# A nanobody against ComFB, change by change

We begin with a 120-residue nanobody set against a largely helical patch of competence protein ComFB, from Spirochaetota.

Target: MSIKDSYDFQNLVNETERLVLEHLEKELQKDYAKDFCKCQECVLDMAAYALNSLKPVYRVSLLGKLYAHNLDDTEYGEEVSSAVRKAVLKIAENPSHD

Starting binder: QVQLQESGGGLVQAGGSLRLSCAASGSITELRFMGWYRQAPGKQRELVAHSNSYGDTKYADSVKGRFTISRDNAKNTVYLQMNSLKPEDTAVYYCNAIELDEDGEVYQYWGQGTQVTVSS

This is the structural model for those sequences.
Amino acid sequence: MSIKDSYDFQNLVNETERLVLEHLEKELQKDYAKDFCKCQECVLDMAAYALNSLKPVYRVSLLGKLYAHNLDDTEYGEEVSSAVRKAVLKIAENPSHD
Amino acid sequence: QVQLQESGGGLVQAGGSLRLSCAASGSITELRFMGWYRQAPGKQRELVAHSNSYGDTKYADSVKGRFTISRDNAKNTVYLQMNSLKPEDTAVYYCNAIELDEDGEVYQYWGQGTQVTVSS
């Protein structure tokens, strides 16, 4: 019997993932990325590449989630933006299809 | 801070060939992509070809088999060999470069364009 049979893990969320996906959406709309591949696999690779360069932020309490919601207004938001830009270029140079 | 200079455009008869060159100069950190776009009168600018710093290439379907992009990283220069030219290839051809600086900022640069005219 696994721990997932006894407990609900749907609220165990990495808030860095939310920030990365928000920043990635905006970044892919920029003119320089207009002709880059945006298939499912490439976009997931971009997100994964960015996430692997950033510290995760897991929160489950209401107060912790409110704190994590405001991270984008800090120096951490700049780290996320930089990681996303690097990921977009890295994957566009070496797309993985399959 | 990065300037792109195109050369090699002109007038050519259908079936002919041209070779475009674009040299990047200035304060260059890392050019991740260099390539070519074109814009015909009354149409939107479209990608023709681009090359990453490793020599991987992509082409528009309309030019595959006729155009070849190549890149000399030591000279920060990209070339477009255009063979079997057709009147529909008539356009202003623009050099494009995408730079990533040491702070993780992305910059896009454009040349001023070179006219290619293919007569029937």

Numbering runs sequentially along each chain, rather than by an antibody scheme. Every complex here is a model, and every binding outcome a prediction.

The binder's CDR3 lies across the target's Tyr32, Phe36, Arg85, Lys86 and Leu89. CDR1 and CDR2 meet at the target's Glu93, while the binder's framework residues Tyr37 and Leu47 hold target Asp35, in a loop. Each variant is made from the best design so far, which we call the parent.

## 1. Position 32

Consider tryptophan in place of the binder's Arg32, a CDR1 residue that rests against target Leu89 and forms a salt bridge with Glu93. Relative to the parent, predicted affinity is sharply lowered. No reliable pose emerges, but leaving Glu93 without a positive partner is a plausible cause.

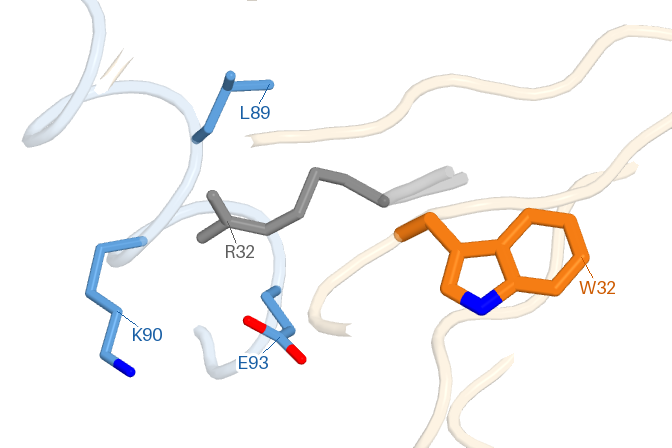
Tryptophan in place of Arg32 near Leu89, Lys90 and Glu93, with the old side chain gray, the new one orange and target residues blue. Here and below, any dashes link polar atoms that lie close in one sampled model; the discussion ignores those that don't recur across predictions.

## 2. Position 105

Next comes asparagine in place of CDR3's Glu105, which pairs with target Arg85. Predicted binding persists about unchanged, and the parent stays. Asparagine hydrogen-bonds to Arg85, though binder Leu100 loses touch with Lys86. A neutral polar partner apparently suffices.

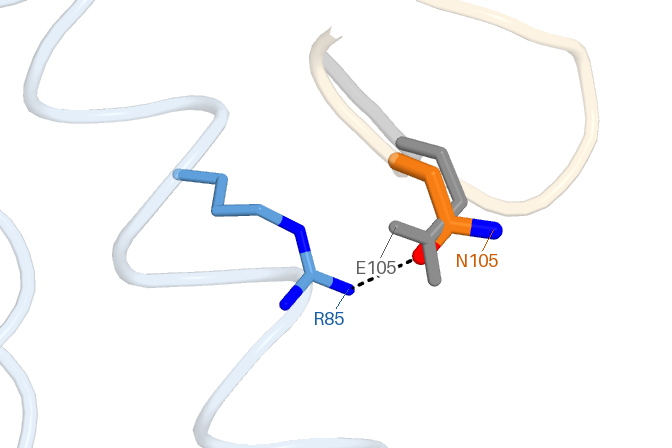
Asparagine in place of Glu105, beside target Arg85.

## 3. Positions 32 and 105

Tryptophan in place of Arg32, with asparagine in place of Glu105, alters the partners of target Glu93 and Arg85. The pair is strongly unfavorable for predicted binding. Its placement is uncertain, and the tryptophan alone already gives such a drop.

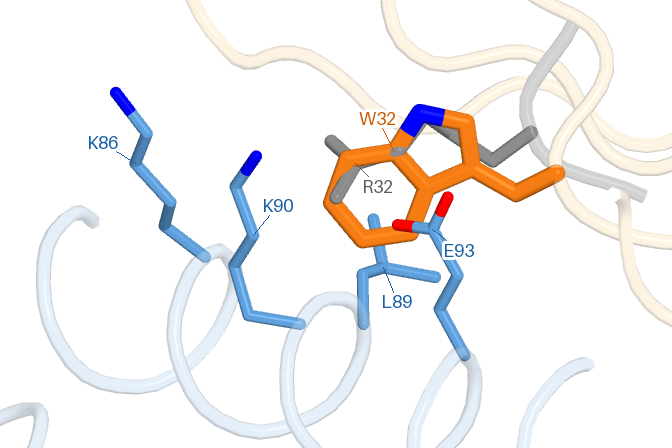
Tryptophan in place of Arg32, with target Lys86, Leu89, Lys90 and Glu93.

## 4. Position 100

Consider isoleucine in place of Leu100, which leans from CDR3 onto target Lys86 and Leu89. Predicted affinity falls steeply. The model settles on no clear pose; perhaps branching nearer the backbone spoils the fit against this helix.

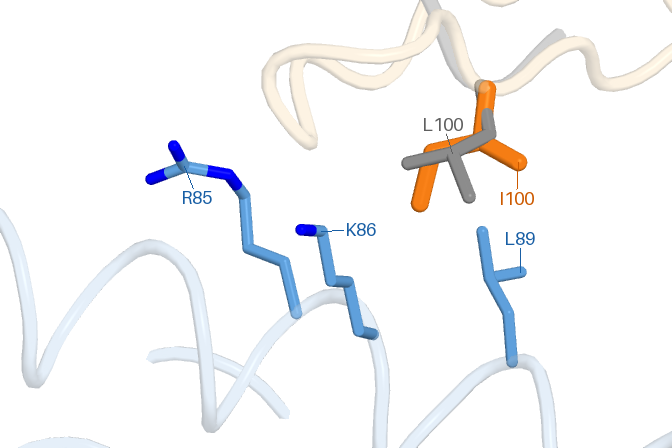
Isoleucine in place of Leu100, near target Arg85, Lys86 and Leu89.

## 5. Position 100

Now proline goes in place of Leu100, again opposite target Lys86 and Leu89. Modeled binding deteriorates greatly, with no dependable pose. Proline has less reach and restricts the backbone, either of which could disturb the loop.

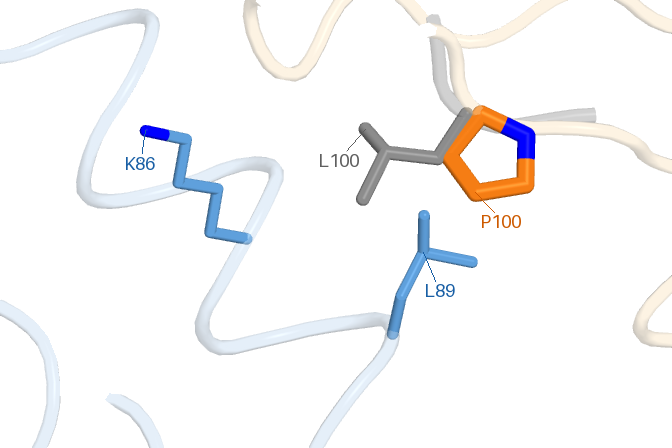
Proline in place of Leu100, with target Lys86 and Leu89.

## 6. Position 106

Alanine in place of Val106, a CDR3 residue nestled among target Tyr32, Arg85 and Leu89, is very unfavorable for predicted binding. The new contacts are uncertain, but one methyl group probably cannot fill valine's space.

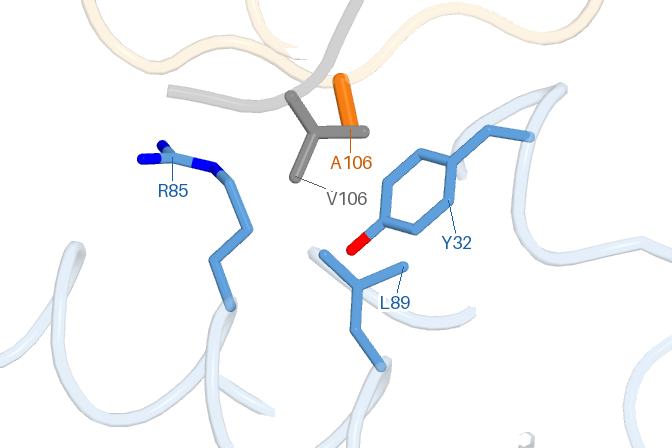
Alanine in place of Val106, among target Tyr32, Arg85 and Leu89.

## 7. Position 100

Consider arginine in place of Leu100, the binder's contact with Lys86 and Leu89. Expected affinity is greatly lowered, and the pose is unresolved. A positive charge would seem ill suited beside the target's lysine and leucine.

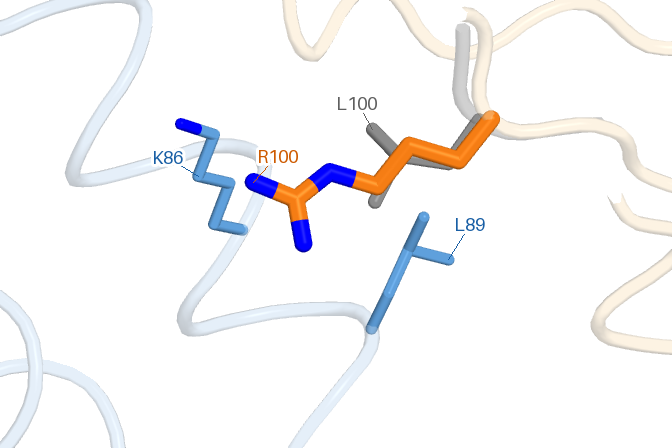
Arginine in place of Leu100, laid onto the parent's pose near target Lys86 and Leu89.

## 8. Positions 106 and 108

Here we have proline in place of Val106 and aspartate in place of Gln108. Both CDR3 residues touch target Tyr32, and the glutamine also hydrogen-bonds to Asp31. Predicted binding deteriorates sharply, leaving no trustworthy pose. Proline may distort the loop, or aspartate may repel Asp31; we cannot separate the two.

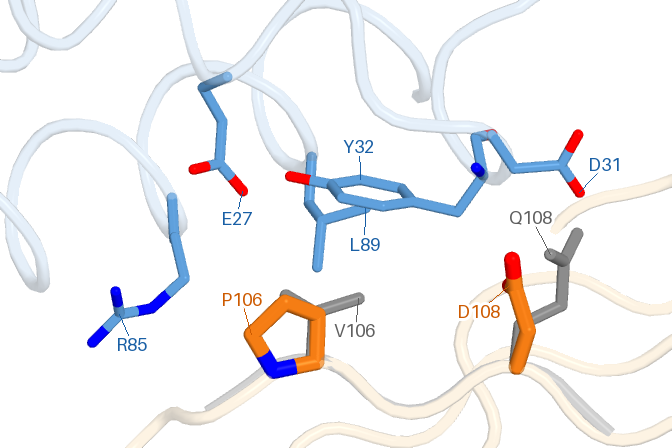
Proline in place of Val106 and aspartate in place of Gln108, laid onto the parent's pose by target Glu27, Asp31, Tyr32, Arg85 and Leu89.

## 9. Position 106

Isoleucine in place of Val106 adds one carbon amid target Tyr32, Arg85 and Leu89. This is unfavorable for predicted binding, though less so than alanine. The pose is doubtful, but losses with both smaller and larger residues suggest a snug space.

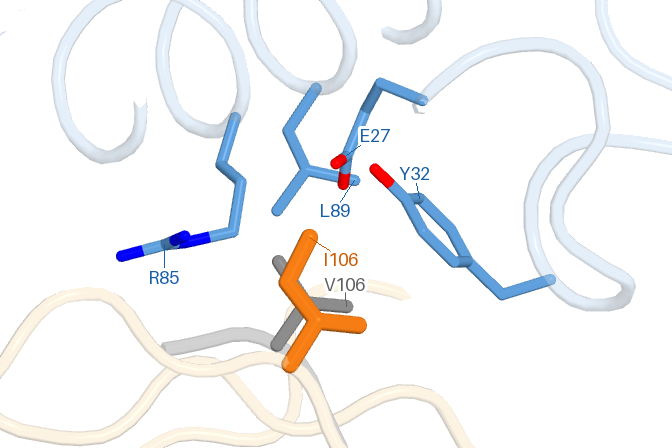
Isoleucine in place of Val106, with target Glu27, Tyr32, Arg85 and Leu89.

## 10. Position 98

Consider tyrosine in place of Ile98, the CDR3 residue lying against target Tyr32 and Phe36. Predicted affinity drops a long way. With no firm pose, we can only infer that the larger ring crowds these aromatic neighbors.

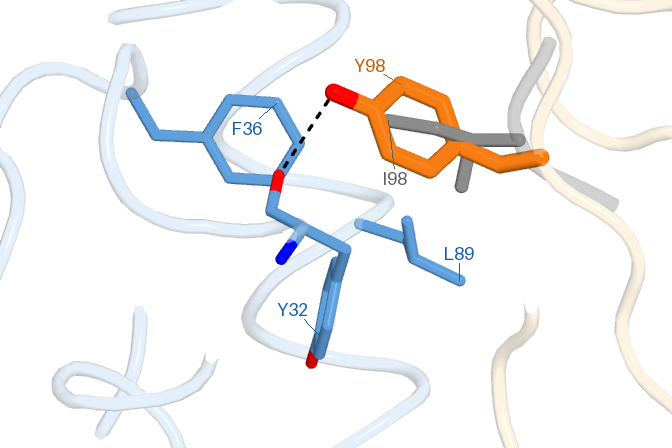
Tyrosine in place of Ile98, near target Tyr32, Phe36 and Leu89.

## 11. Positions 33 and 98

We now put leucine in place of Phe33 and methionine in place of Ile98. From CDR1, Phe33 spans target Phe36, Leu89, Ala92 and Glu93; Ile98 shares Phe36. Modeled binding deteriorates severely, and the binder cannot be reliably placed. Both replacements are hydrophobic, so shape probably matters, though either could be responsible.

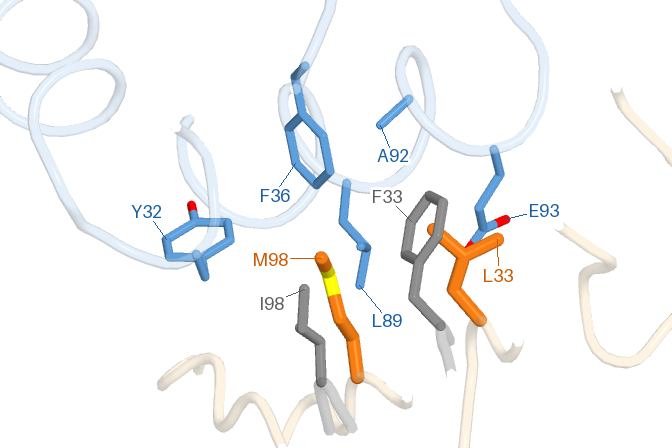
Leucine in place of Phe33 and methionine in place of Ile98, with target Tyr32, Phe36, Leu89, Ala92 and Glu93.

## 12. Positions 52 and 54

In CDR2, take aspartate in place of Asn52 and arginine in place of Tyr54. Asn52 touches target Glu93 and hydrogen-bonds to its backbone, while Tyr54 only grazes it. The pair is unfavorable for predicted binding. The pose is uncertain; aspartate gives up a hydrogen-bond donor and might repel Glu93, but neither change is tested alone.

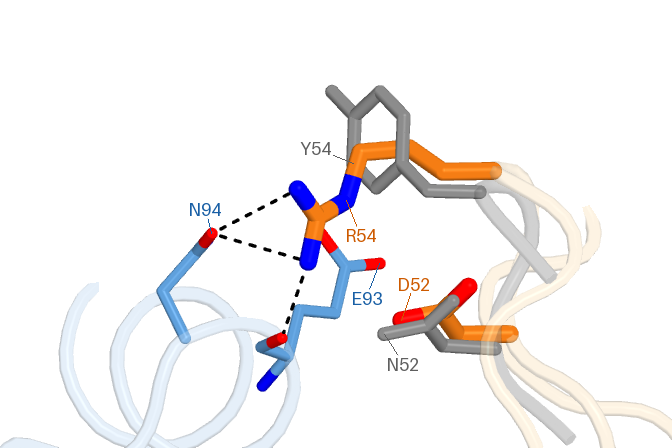
Aspartate in place of Asn52 and arginine in place of Tyr54, near target Glu93 and Asn94.

## 13. Position 56

Consider glycine in place of Asp56, a CDR2 residue that just brushes target Glu93 and Asn94. Predicted affinity is raised, and this variant becomes the parent. Glycine makes no lasting target contact, but binder Tyr54 now settles against Glu93. Removing a negative charge near that glutamate may help, as may a freer backbone.

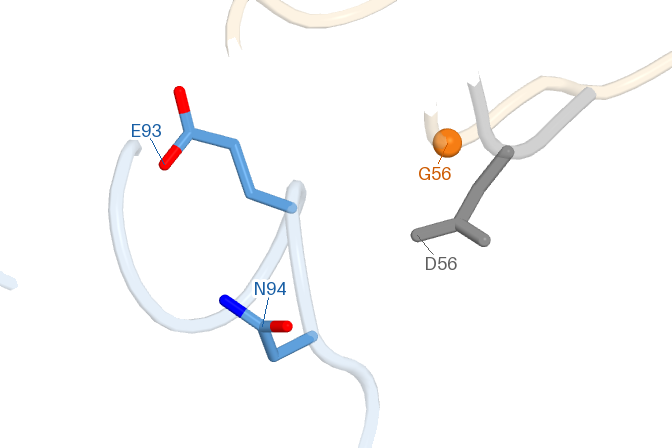
Glycine in place of Asp56, by target Glu93 and Asn94.

## 14. Positions 98 and 100

Next are valine in place of Ile98, which touches target Tyr32 and Phe36, and isoleucine in place of Leu100, opposite Lys86 and Leu89. Predicted binding deteriorates greatly. Ile100 reaches both residues, but Val98 loses Phe36, and binder Val106 loses Leu89. The hydrophobic packing seems to loosen, although valine's share is unclear, since Ile100 alone was already costly in the earlier parent.

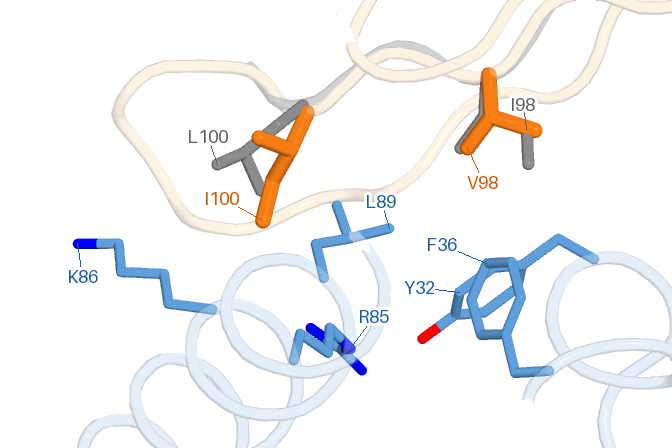
Valine in place of Ile98 and isoleucine in place of Leu100, with target Tyr32, Phe36, Arg85, Lys86 and Leu89.

## 15. Position 32

With Gly56 present, we revisit tryptophan in place of Arg32, the partner of target Leu89 and Glu93. It is strongly unfavorable for predicted binding, with no convincing pose. Glycine apparently cannot make up for the missing salt bridge.

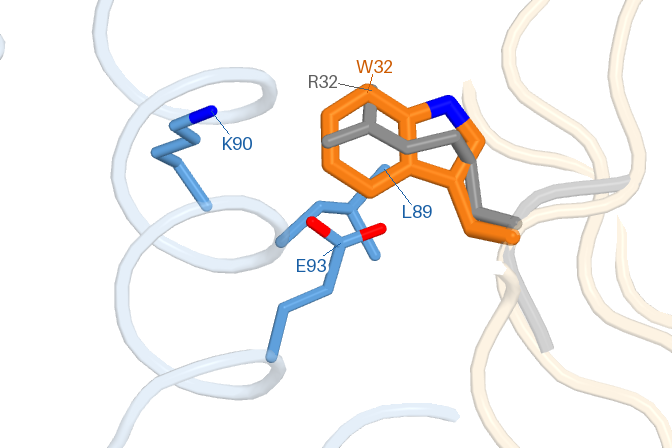
Tryptophan in place of Arg32, near target Leu89, Lys90 and Glu93.

## 16. Positions 106 and 108

Consider methionine in place of Val106 and glycine in place of Gln108, residues that together touch target Asp31, Tyr32, Arg85 and Leu89. Expected affinity is much lowered, and the pose is unsettled. Methionine may be too long, and glycine cannot supply glutamine's hydrogen bond; either could matter.

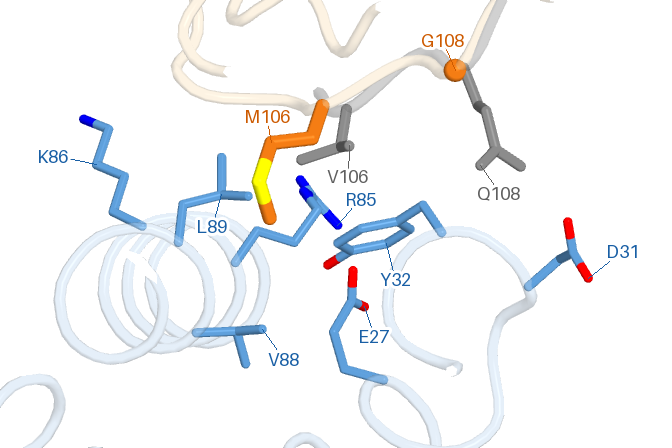
Methionine in place of Val106 and glycine in place of Gln108, laid onto the parent's pose by target Glu27, Asp31, Tyr32, Arg85, Lys86, Val88 and Leu89.

## 17. Positions 32 and 53

Now tryptophan in place of Arg32 comes with arginine in place of Ser53. Arg32 bridges to target Glu93, which CDR2's serine scarcely reaches. Predicted binding improves, and both changes are kept. Trp32 spreads over Lys86, Leu89, Lys90 and Glu93, while Arg53 forms a salt bridge with Glu93, despite the like charge of nearby Lys90.

Compared with variant 15, Arg53 is the only addition. It probably takes over the salt bridge, freeing position 32 for a broad ring. Without testing Arg53 alone, we cannot say what the tryptophan adds.

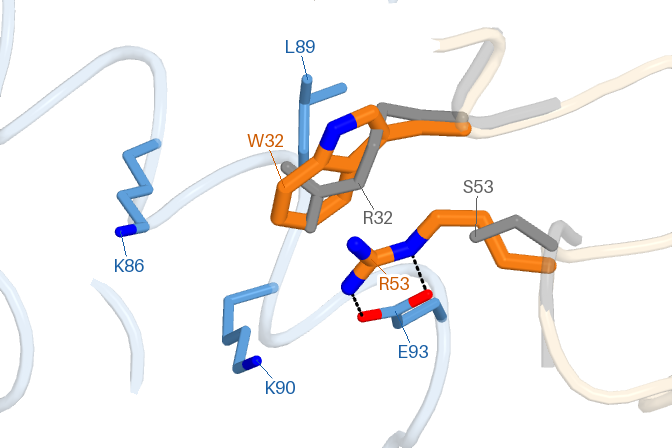
Tryptophan in place of Arg32 and arginine in place of Ser53, with target Lys86, Leu89, Lys90 and Glu93.

## What this target wants

The best design carries Trp32, Arg53 and Gly56. It is predicted to bind far better than the start, with moderate confidence in its modeled interface.

Final binder: QVQLQESGGGLVQAGGSLRLSCAASGSITELWFMGWYRQAPGKQRELVAHSNRYGGTKYADSVKGRFTISRDNAKNTVYLQMNSLKPEDTAVYYCNAIELDEDGEVYQYWGQGTQVTVSS

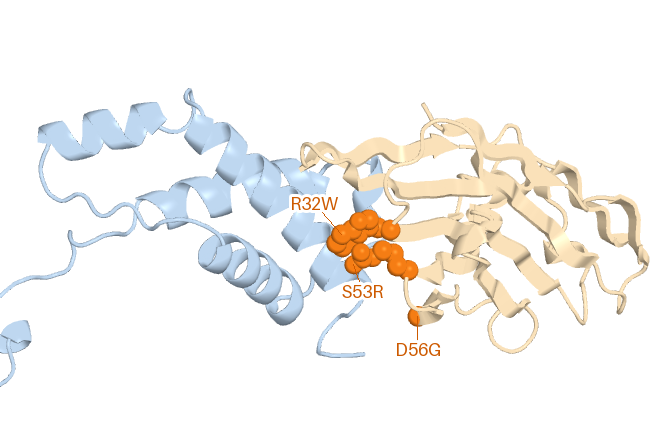
The whole final complex, with the target pale blue, the binder pale orange and side chains that differ from the start as orange spheres.

The predictions favor a closely fitted hydrophobic center over the target's Tyr32, Phe36 and Leu89, supplied by binder Phe33, Ile98, Leu100 and Val106. Every variant altering these fares worse, even with similar side chains, although Phe33 is only changed in a pair.

Around that center, the models favor an arginine for target Glu93, from binder position 32 or 53, and glycine over aspartate at 56. Target Arg85 accepts glutamate or asparagine at 105. The hydrogen bonds from binder Asn52 to Glu93, Gln108 to Asp31 and Tyr37 to Asp35 persist, though none is tested alone.

What the predictions disfavor is reshaping the hydrophobic center, probably placing acidic side chains near Glu93, and removing that glutamate's positive partner without supplying another.